# Nanobody design against a cupin type-2 domain-containing protein from Neiella

Target sequence: MGRIFDISVKQGIAISTLFGDTEPAALPHQGWQIETHSAAGIDYALLTATESAVEFPLHADDNAWFGYVVAGAGELLLGDQNSLTESVTYQTGDVIVFQPGTFHGWKVASSETKLLFAKPT

Starting nanobody, numbered sequentially along the chain: DVQLVESGGGLVQPGGSLRLSCAASGDIFGLGPMGWYRQAPGKQRELVATIGYFGSTYYADSVKGRFTISRDNAKNTVYLQMNSLRPEDTAVYYCNAFRMKGLLTYTEYWGQGTLVTVSS

Structure prediction before any mutation:
């Protein structure tokens, strides 16, 4: 359970709990769950999956997202809506940045996968 | 929008086989995973099997080894081969598909269902 430190010169330090008031929700594609949280001007999403998860489908967002592989390994899928153009492996510790409109998806290859994403609200 | 049309249901004896088909039409560009749910009388709808656009699959424990899901992306059609059918497999089978628009945003599509009855 992580904490968010919201630090400013005028107001000092405010502390809250990342995902402290959220619960995981199952996504329609099997084996994936998501938690979302918004605090201090940042939107967060945590994707989790087990080794039996089906592929996370190719999708895009209008916003840029910063991503960090908290745990796990697998393949990052790149393409357009129905065509895979390339893939690359990912592993724990990788940073993944999605520019707006970039179609991507994931396959898992480990027993546990956690992908943390953030963007400005 | 997207239309899903199931076919292939019917009456079959225990131990028999059926093959269900679900054809997708309309605005199908970007349509991703497809799959099958079923609903028996007096029960909640349950997932049977799903298949991603790139071929990953999931099966409910109750059908593993007996059912096989496949898809033909050129025809936008998903199939469910059901073997070794049991009376407990009797249900209306619904085709399902969805399209992710963003990390938290998706649209689901459902067919009207096709009845499978397994009875002697």
């Amino acid at each position: 359970m992580g904490r968010i430190f919201d630090i400013s010169v005028k107001q000092g330090i405010a502390i809250s709990t990342l995902f402290g008031d959220t619960e995981p929700a199952a996504l329609p594609h099997q084996g994936w769950q998501i938690e979302t949280h918004s605090a201090a001007g940042i939107d967060y999403a945590l994707l989790t999956a087990t080794e039996s998860a089906v592929e996370f489908p190719l999708h895009a967002d209008d916003n840029a997202w910063f991503g960090y592989v908290v745990a796990g390994a697998g393949e990052l899928l790149l393409g357009d809506q129905n065509s895979l153009t390339e893939s690359v492996t990912y592993q724990t510790g990788d940073v993944i940045v999605f520019q707006p409109g970039t179609f991507h998806g994931w396959k898992v290859a480990s027993s546990e996968t956690k992908l943390l994403f953030a963007k400005p609200t | 929008d997207v239309q899903l049309v199931e076919s292939g249901g019917g009456l079959v004896q225990p131990g028999g086989s059926l093959r269900l088909s679900c054809a997708a039409s309309g605005d199908i560009f970007g349509l991703g995973p497809m799959g099958w749910y079923r609903q028996a009388p007096g029960k909640q709808r349950e997932l049977v099997a799903t298949i991603g656009y790139f071929g990953s699959t999931y099966y409910a424990d109750s059908v593993k080894g007996r059912f096989t899901i496949s898809r033909d992306n050129a025809k936008n059609t998903v199939y469910l081969q059901m073997n070794s059918l049991r009376p407990e497999d009797t249900a209306v089978y619904y085709c399902n598909a969805f399209r992710m628009k963003g990390l938290l945003t998706y649209t689901e599509y459902w067919g009207q269902g096709t009845l499978v009855t397994v009875s002697s």

All structures and outcomes are computed rather than measured, with each mutation's effect inferred from how a predicted interface is rated.

## 1. Positions 29, 53 and 100

The first variant mutates F to N at position 29, Y to R at position 53 and M to Q at position 100, and outperforms the starting nanobody in silico. The start has no reliable placement on the target, whereas this variant docks. Binder N29 rests against target N82, while binder R53 hydrogen-bonds to the N82 backbone and, through its own backbone, to target E55. Binder Q100 hydrogen-bonds to target H29 and lies against F56, P57 and H59. Polar side chains plausibly suit these partners, though no single mutation can be credited. This variant becomes the reference.

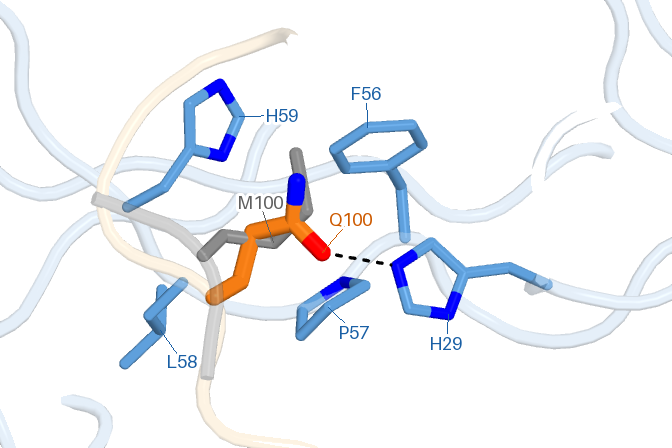
M to Q at position 100 beside target H29, F56, P57 and H59, with the old side chain gray, the new orange and the target blue. In every panel, a dashed line is a polar contact in that particular model; the text counts only contacts that most of the models share.

## 2. Positions 30 and 58

With G to S at position 30 and Y to K at position 58, the variant underperforms the reference by a wide margin and is discarded. In the reference, the backbone of binder G30 hydrogen-bonds to target N82, and binder Y58 covers target Q30 and V54. The variant cannot be placed reliably, perhaps because flexible lysine replaces a flat ring poorly.

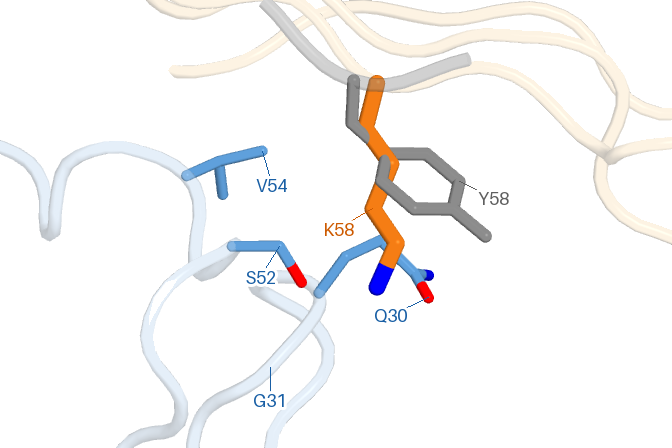
Y to K at position 58, near target Q30 and V54.

## 3. Positions 58 and 102

Mutating Y to N at position 58 and G to R at position 102 also underperforms heavily, leaving the reference unchanged. No dependable complex is predicted. Asparagine may be too small to cover target Q30 and V54, while arginine adds bulk where glycine only grazes target H59 and A60.

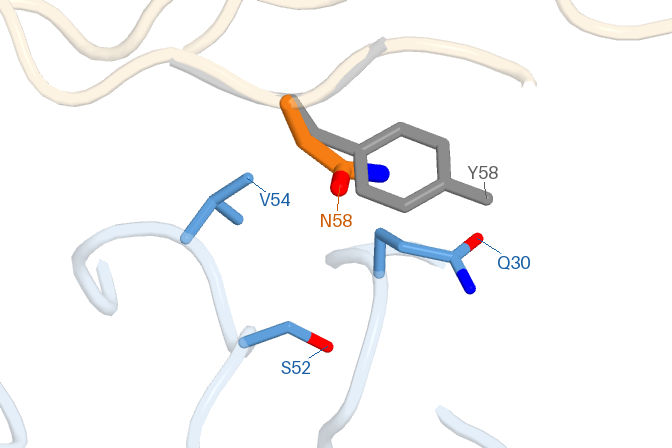
Y to N at position 58, overlaid on the reference pose near target Q30 and V54.

## 4. Positions 54, 103 and 104

This variant combines F to Y at position 54, L to N at position 103 and L to Y at position 104; it underperforms severely and is dropped. In the reference, binder F54 nestles among target E55, L58, S83 and L84. Both binder leucines meet target I34, and L103 also reaches target L47 and F56. Each mutation brings a polar group to a largely hydrophobic surface, which may explain why the docking becomes uncertain.

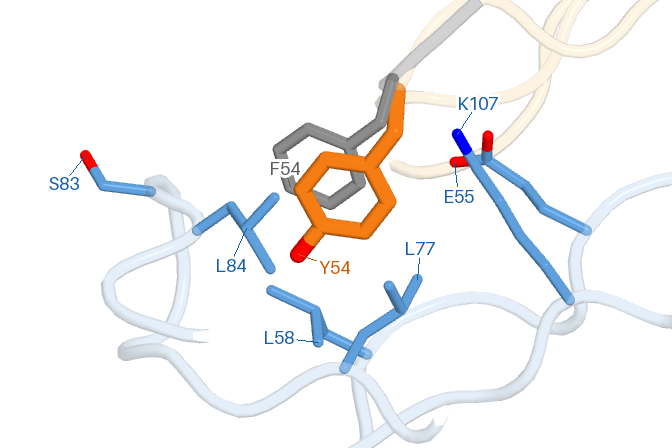
F to Y at position 54, overlaid on the reference pose among target E55, L58, S83 and L84.

## 5. Positions 102 and 106

G to S at position 102 and Y to W at position 106 together outperform the reference, and both are carried forward. Serine extends the light contact with target H59 and A60 to D61. Tryptophan keeps the contact with target P28 and adds L27, a nonpolar pair suited to an aromatic ring. Either mutation could supply the gain.

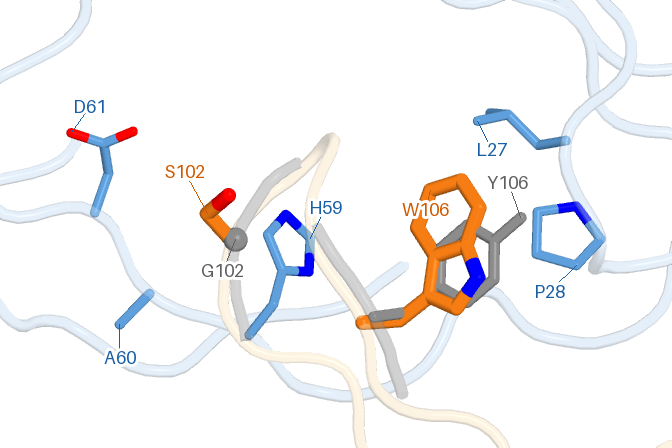
Y to W at position 106 and G to S at position 102, with target L27, P28, H59, A60 and D61.

## 6. Positions 30 and 54

Pairing G to K at position 30 with F to S at position 54 underperforms drastically, so neither is kept. The binding mode becomes unresolved. Lysine may crowd the backbone's approach to target N82, and serine cannot fill the space phenylalanine occupies beside target L58 and L84.

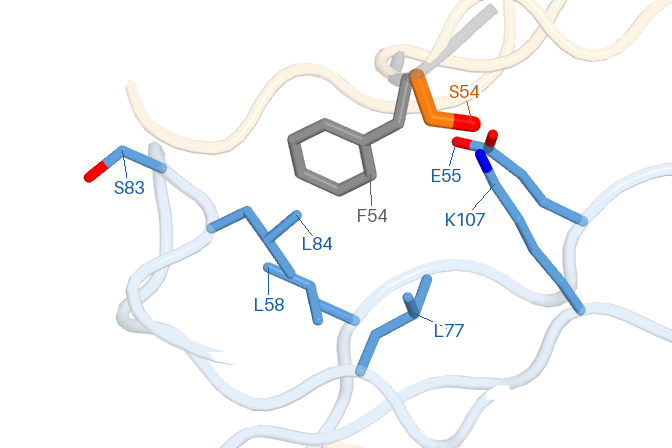
F to S at position 54, overlaid on the reference pose near target E55, L58 and L84.

## 7. Positions 50, 58 and 104

The reference far outperforms a variant carrying T to A at position 50, Y to E at position 58 and L to F at position 104, and is retained. In it, binder T50 only brushes target V54, Y58 covers target Q30 and V54, and L104 meets target I34. The variant finds no convincing placement. Exchanging the Y58 ring for a charge is a plausible cause, but is not isolated.

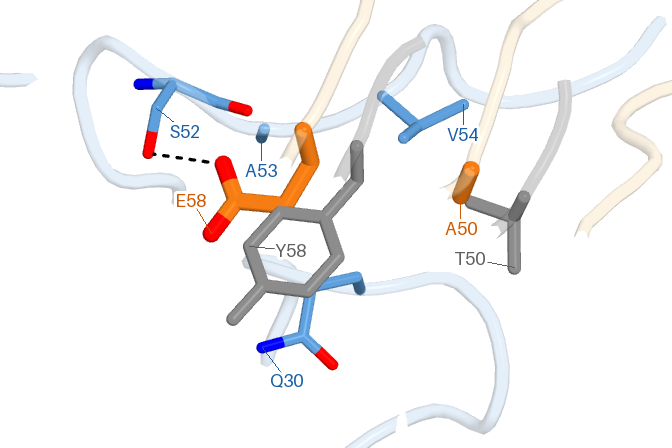
Y to E at position 58 and T to A at position 50, near target Q30 and V54.

## 8. Positions 98, 101 and 106

Mutating F to I at position 98, K to N at position 101 and W to Y at position 106 outperforms the reference and replaces it. Binder I98 retains contact with target P28 and H29, and Y106 with target L27 and P28, so tryptophan is not needed to reach L27. Binder N101 gives up a backbone hydrogen bond to target A60, and a few contacts elsewhere lapse. However, binder L103 gains target W65 and F117, and L104 also gains W65. Better burial of these CDR3 leucines may outweigh the losses.

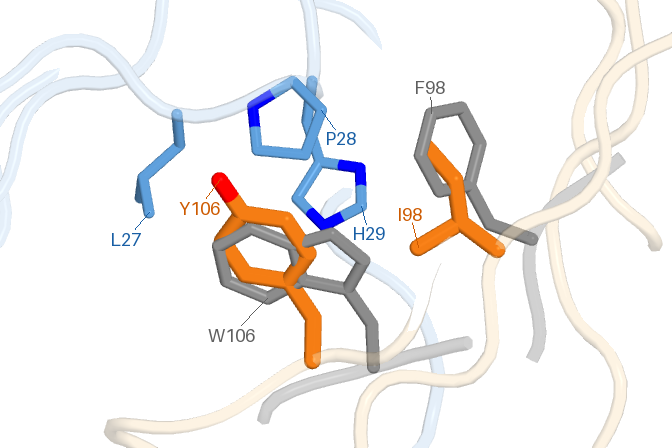
F to I at position 98 and W to Y at position 106, with target L27, P28 and H29.

## 9. Positions 29 and 30

The variant with N to G at position 29 and G to A at position 30 underperforms and is set aside. Both original residues hydrogen-bond to target N82. Binder G29 now only skims that region, while A30 bonds to the backbone of target Q81 instead. The predictions seem to prefer CDR1 anchored at N82.

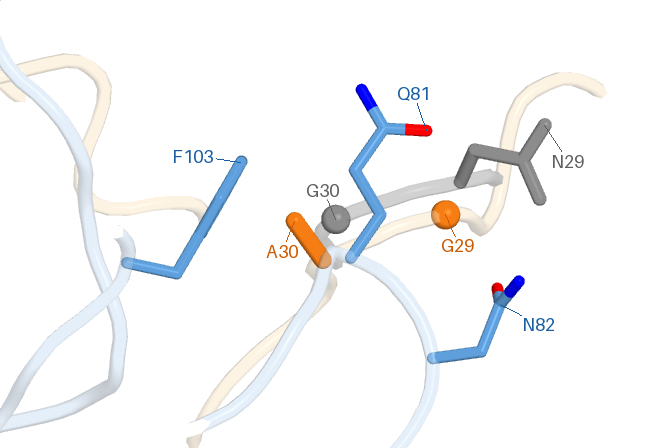
G to A at position 30 and N to G at position 29, near target Q81 and N82.

## 10. Positions 52, 100 and 108

G to Y at position 52, Q to N at position 100 and E to V at position 108 jointly underperform by a large margin, and the reference stands. Binder Y52 adds a hydrogen bond to target H29 and contacts with V54, E55 and P57. The shorter N100 still bonds to target H29 but loses F56, P57 and H59, and V108 loses a faint contact with target P28. Both CDR3 leucines leave target W65, suggesting that the new contacts do not compensate for a displaced loop.

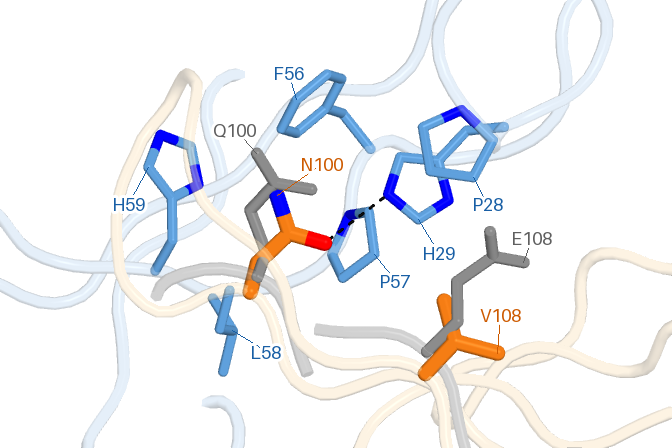
Q to N at position 100 and E to V at position 108, with target P28, H29, F56, P57 and H59.

## 11. Positions 31, 105 and 108

A variant with L to I at position 31, T to D at position 105 and E to Q at position 108 outperforms the reference and takes its place. The mutated residues' contacts do not explain why: position 31 still grazes target N82, position 108 still grazes target P28, and position 105 has no persistent partner. The effect may be indirect, since binder P33 gains target H29 and L104 gains target T36.

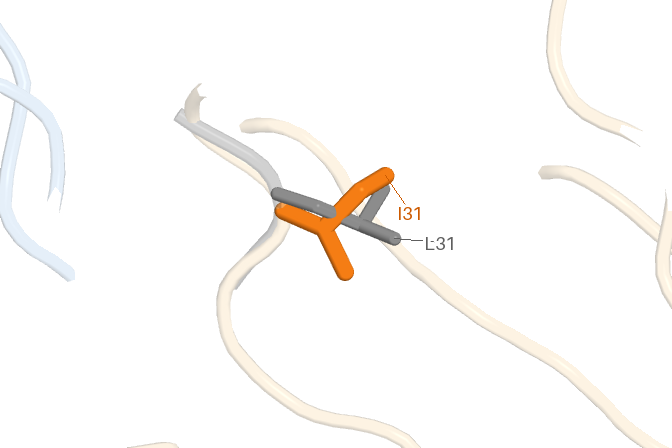
L to I at position 31, with no target residue close enough to be drawn.

## 12. Positions 30, 56 and 102

Introducing G to R at position 30, S to R at position 56 and S to L at position 102 underperforms sharply, and none is adopted. In the reference, binder G30 bonds to target N82, S56 hydrogen-bonds to target E55 beside V54, and S102 sits against target D61. Larger side chains may not fit these close approaches, as the variant has no credible docking.

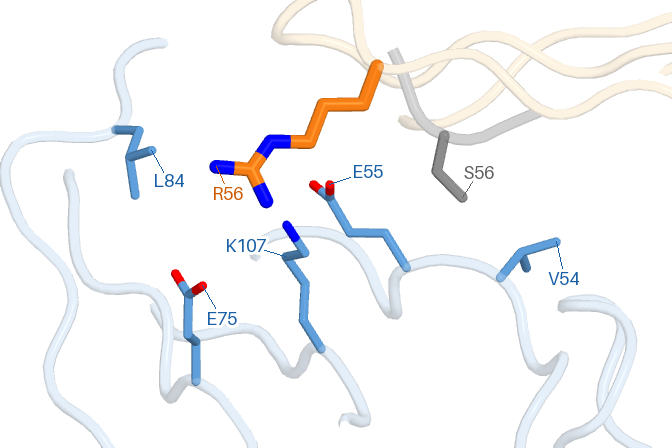
S to R at position 56, near target V54 and E55.

## 13. Positions 54, 58 and 106

With F to L at position 54, Y to D at position 58 and Y to R at position 106, the variant greatly underperforms and is rejected. It removes the rings facing target L58 and L84, Q30, and L27 and P28, respectively. Its placement is uncertain, consistent with a need for aromatic surface at one or more of these sites.

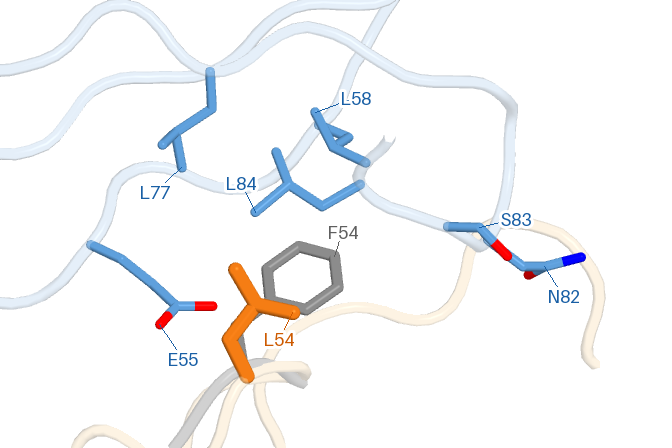
F to L at position 54, overlaid on the reference pose near target E55, L58 and L84.

## 14. Positions 33 and 102

P to I at position 33 with S to G at position 102 underperforms, so the reference is kept. Isoleucine retains target P57 but trades H29 for V54, and glycine loses the contact with target D61. Binder L103 also loses its backbone hydrogen bond to D61 and its contact with target W65, suggesting a less well seated CDR3.

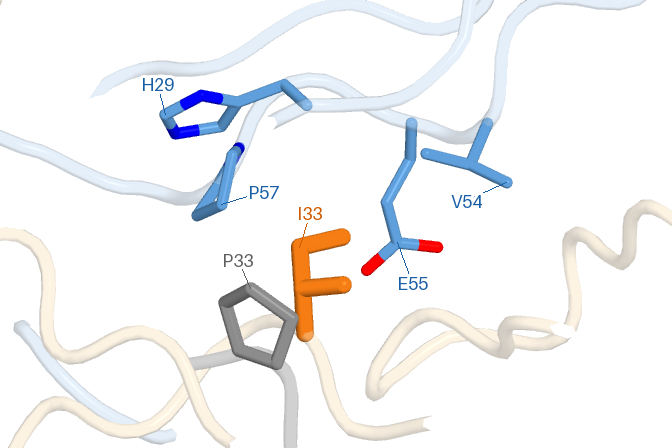
P to I at position 33, with target H29, V54 and P57.

## 15. Positions 54 and 98

Mutating F to M at position 54 and I to G at position 98 underperforms substantially, and the variant is discarded. Methionine preserves most of phenylalanine's contacts but loses target S83, while glycine gives up target P28 and H29 entirely. Binder L103 again leaves target D61 and W65. The side chain at position 98 may therefore help support CDR3, although the two mutations cannot be separated.

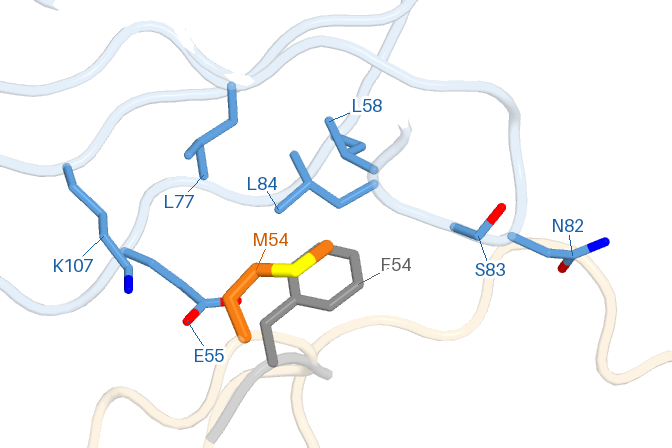
F to M at position 54, among target E55, L58, S83 and L84.

## What the predictions favor

The best design is variant 11, which accumulates the changes from variants 1, 5 and 8. It far outperforms the start in silico and has a confidently predicted interface.

Final sequence: DVQLVESGGGLVQPGGSLRLSCAASGDINGIGPMGWYRQAPGKQRELVATIGRFGSTYYADSVKGRFTISRDNAKNTVYLQMNSLRPEDTAVYYCNAIRQNSLLDYTQYWGQGTLVTVSS

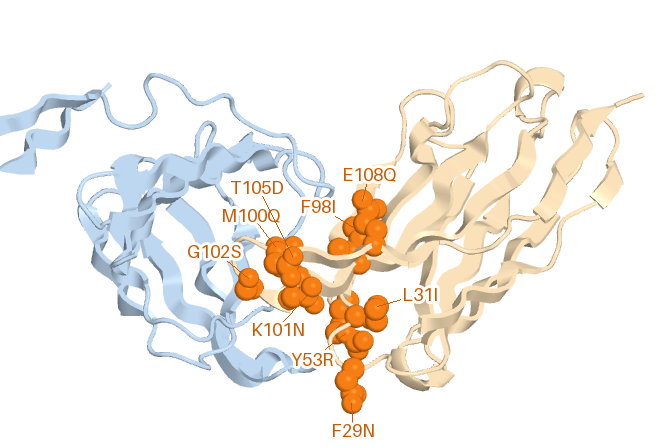
The final complex, with the target pale blue, the binder pale orange and side chains that differ from the start as orange spheres.

The predictions favor hydrophobic side chains at the main contact patches. Binder F54 lies against target L58 and L84, leucines 103 and 104 cover target I34, T36, W65 and F117, and P33, I98 and Y106 meet target L27, P28, H29 and P57. A tyrosine at position 58 joins the binder's framework L47 against target Q30.

Around these, the predictions favor hydrogen bonds from binder N29 and G30 to target N82, from R53, F54 and S56 to target E55, and from Q100 to target H29. Many involve backbone atoms, and small residues are preferred at positions 30, 52, 56 and 102.

The changes to avoid are replacing G30, F54 or Y58, enlarging those small residues beyond glycine or serine, and drawing the CDR3 leucines away from target W65. Every variant that replaces G30, F54 or Y58 underperforms, but each also carries other mutations, so these preferences remain inferences.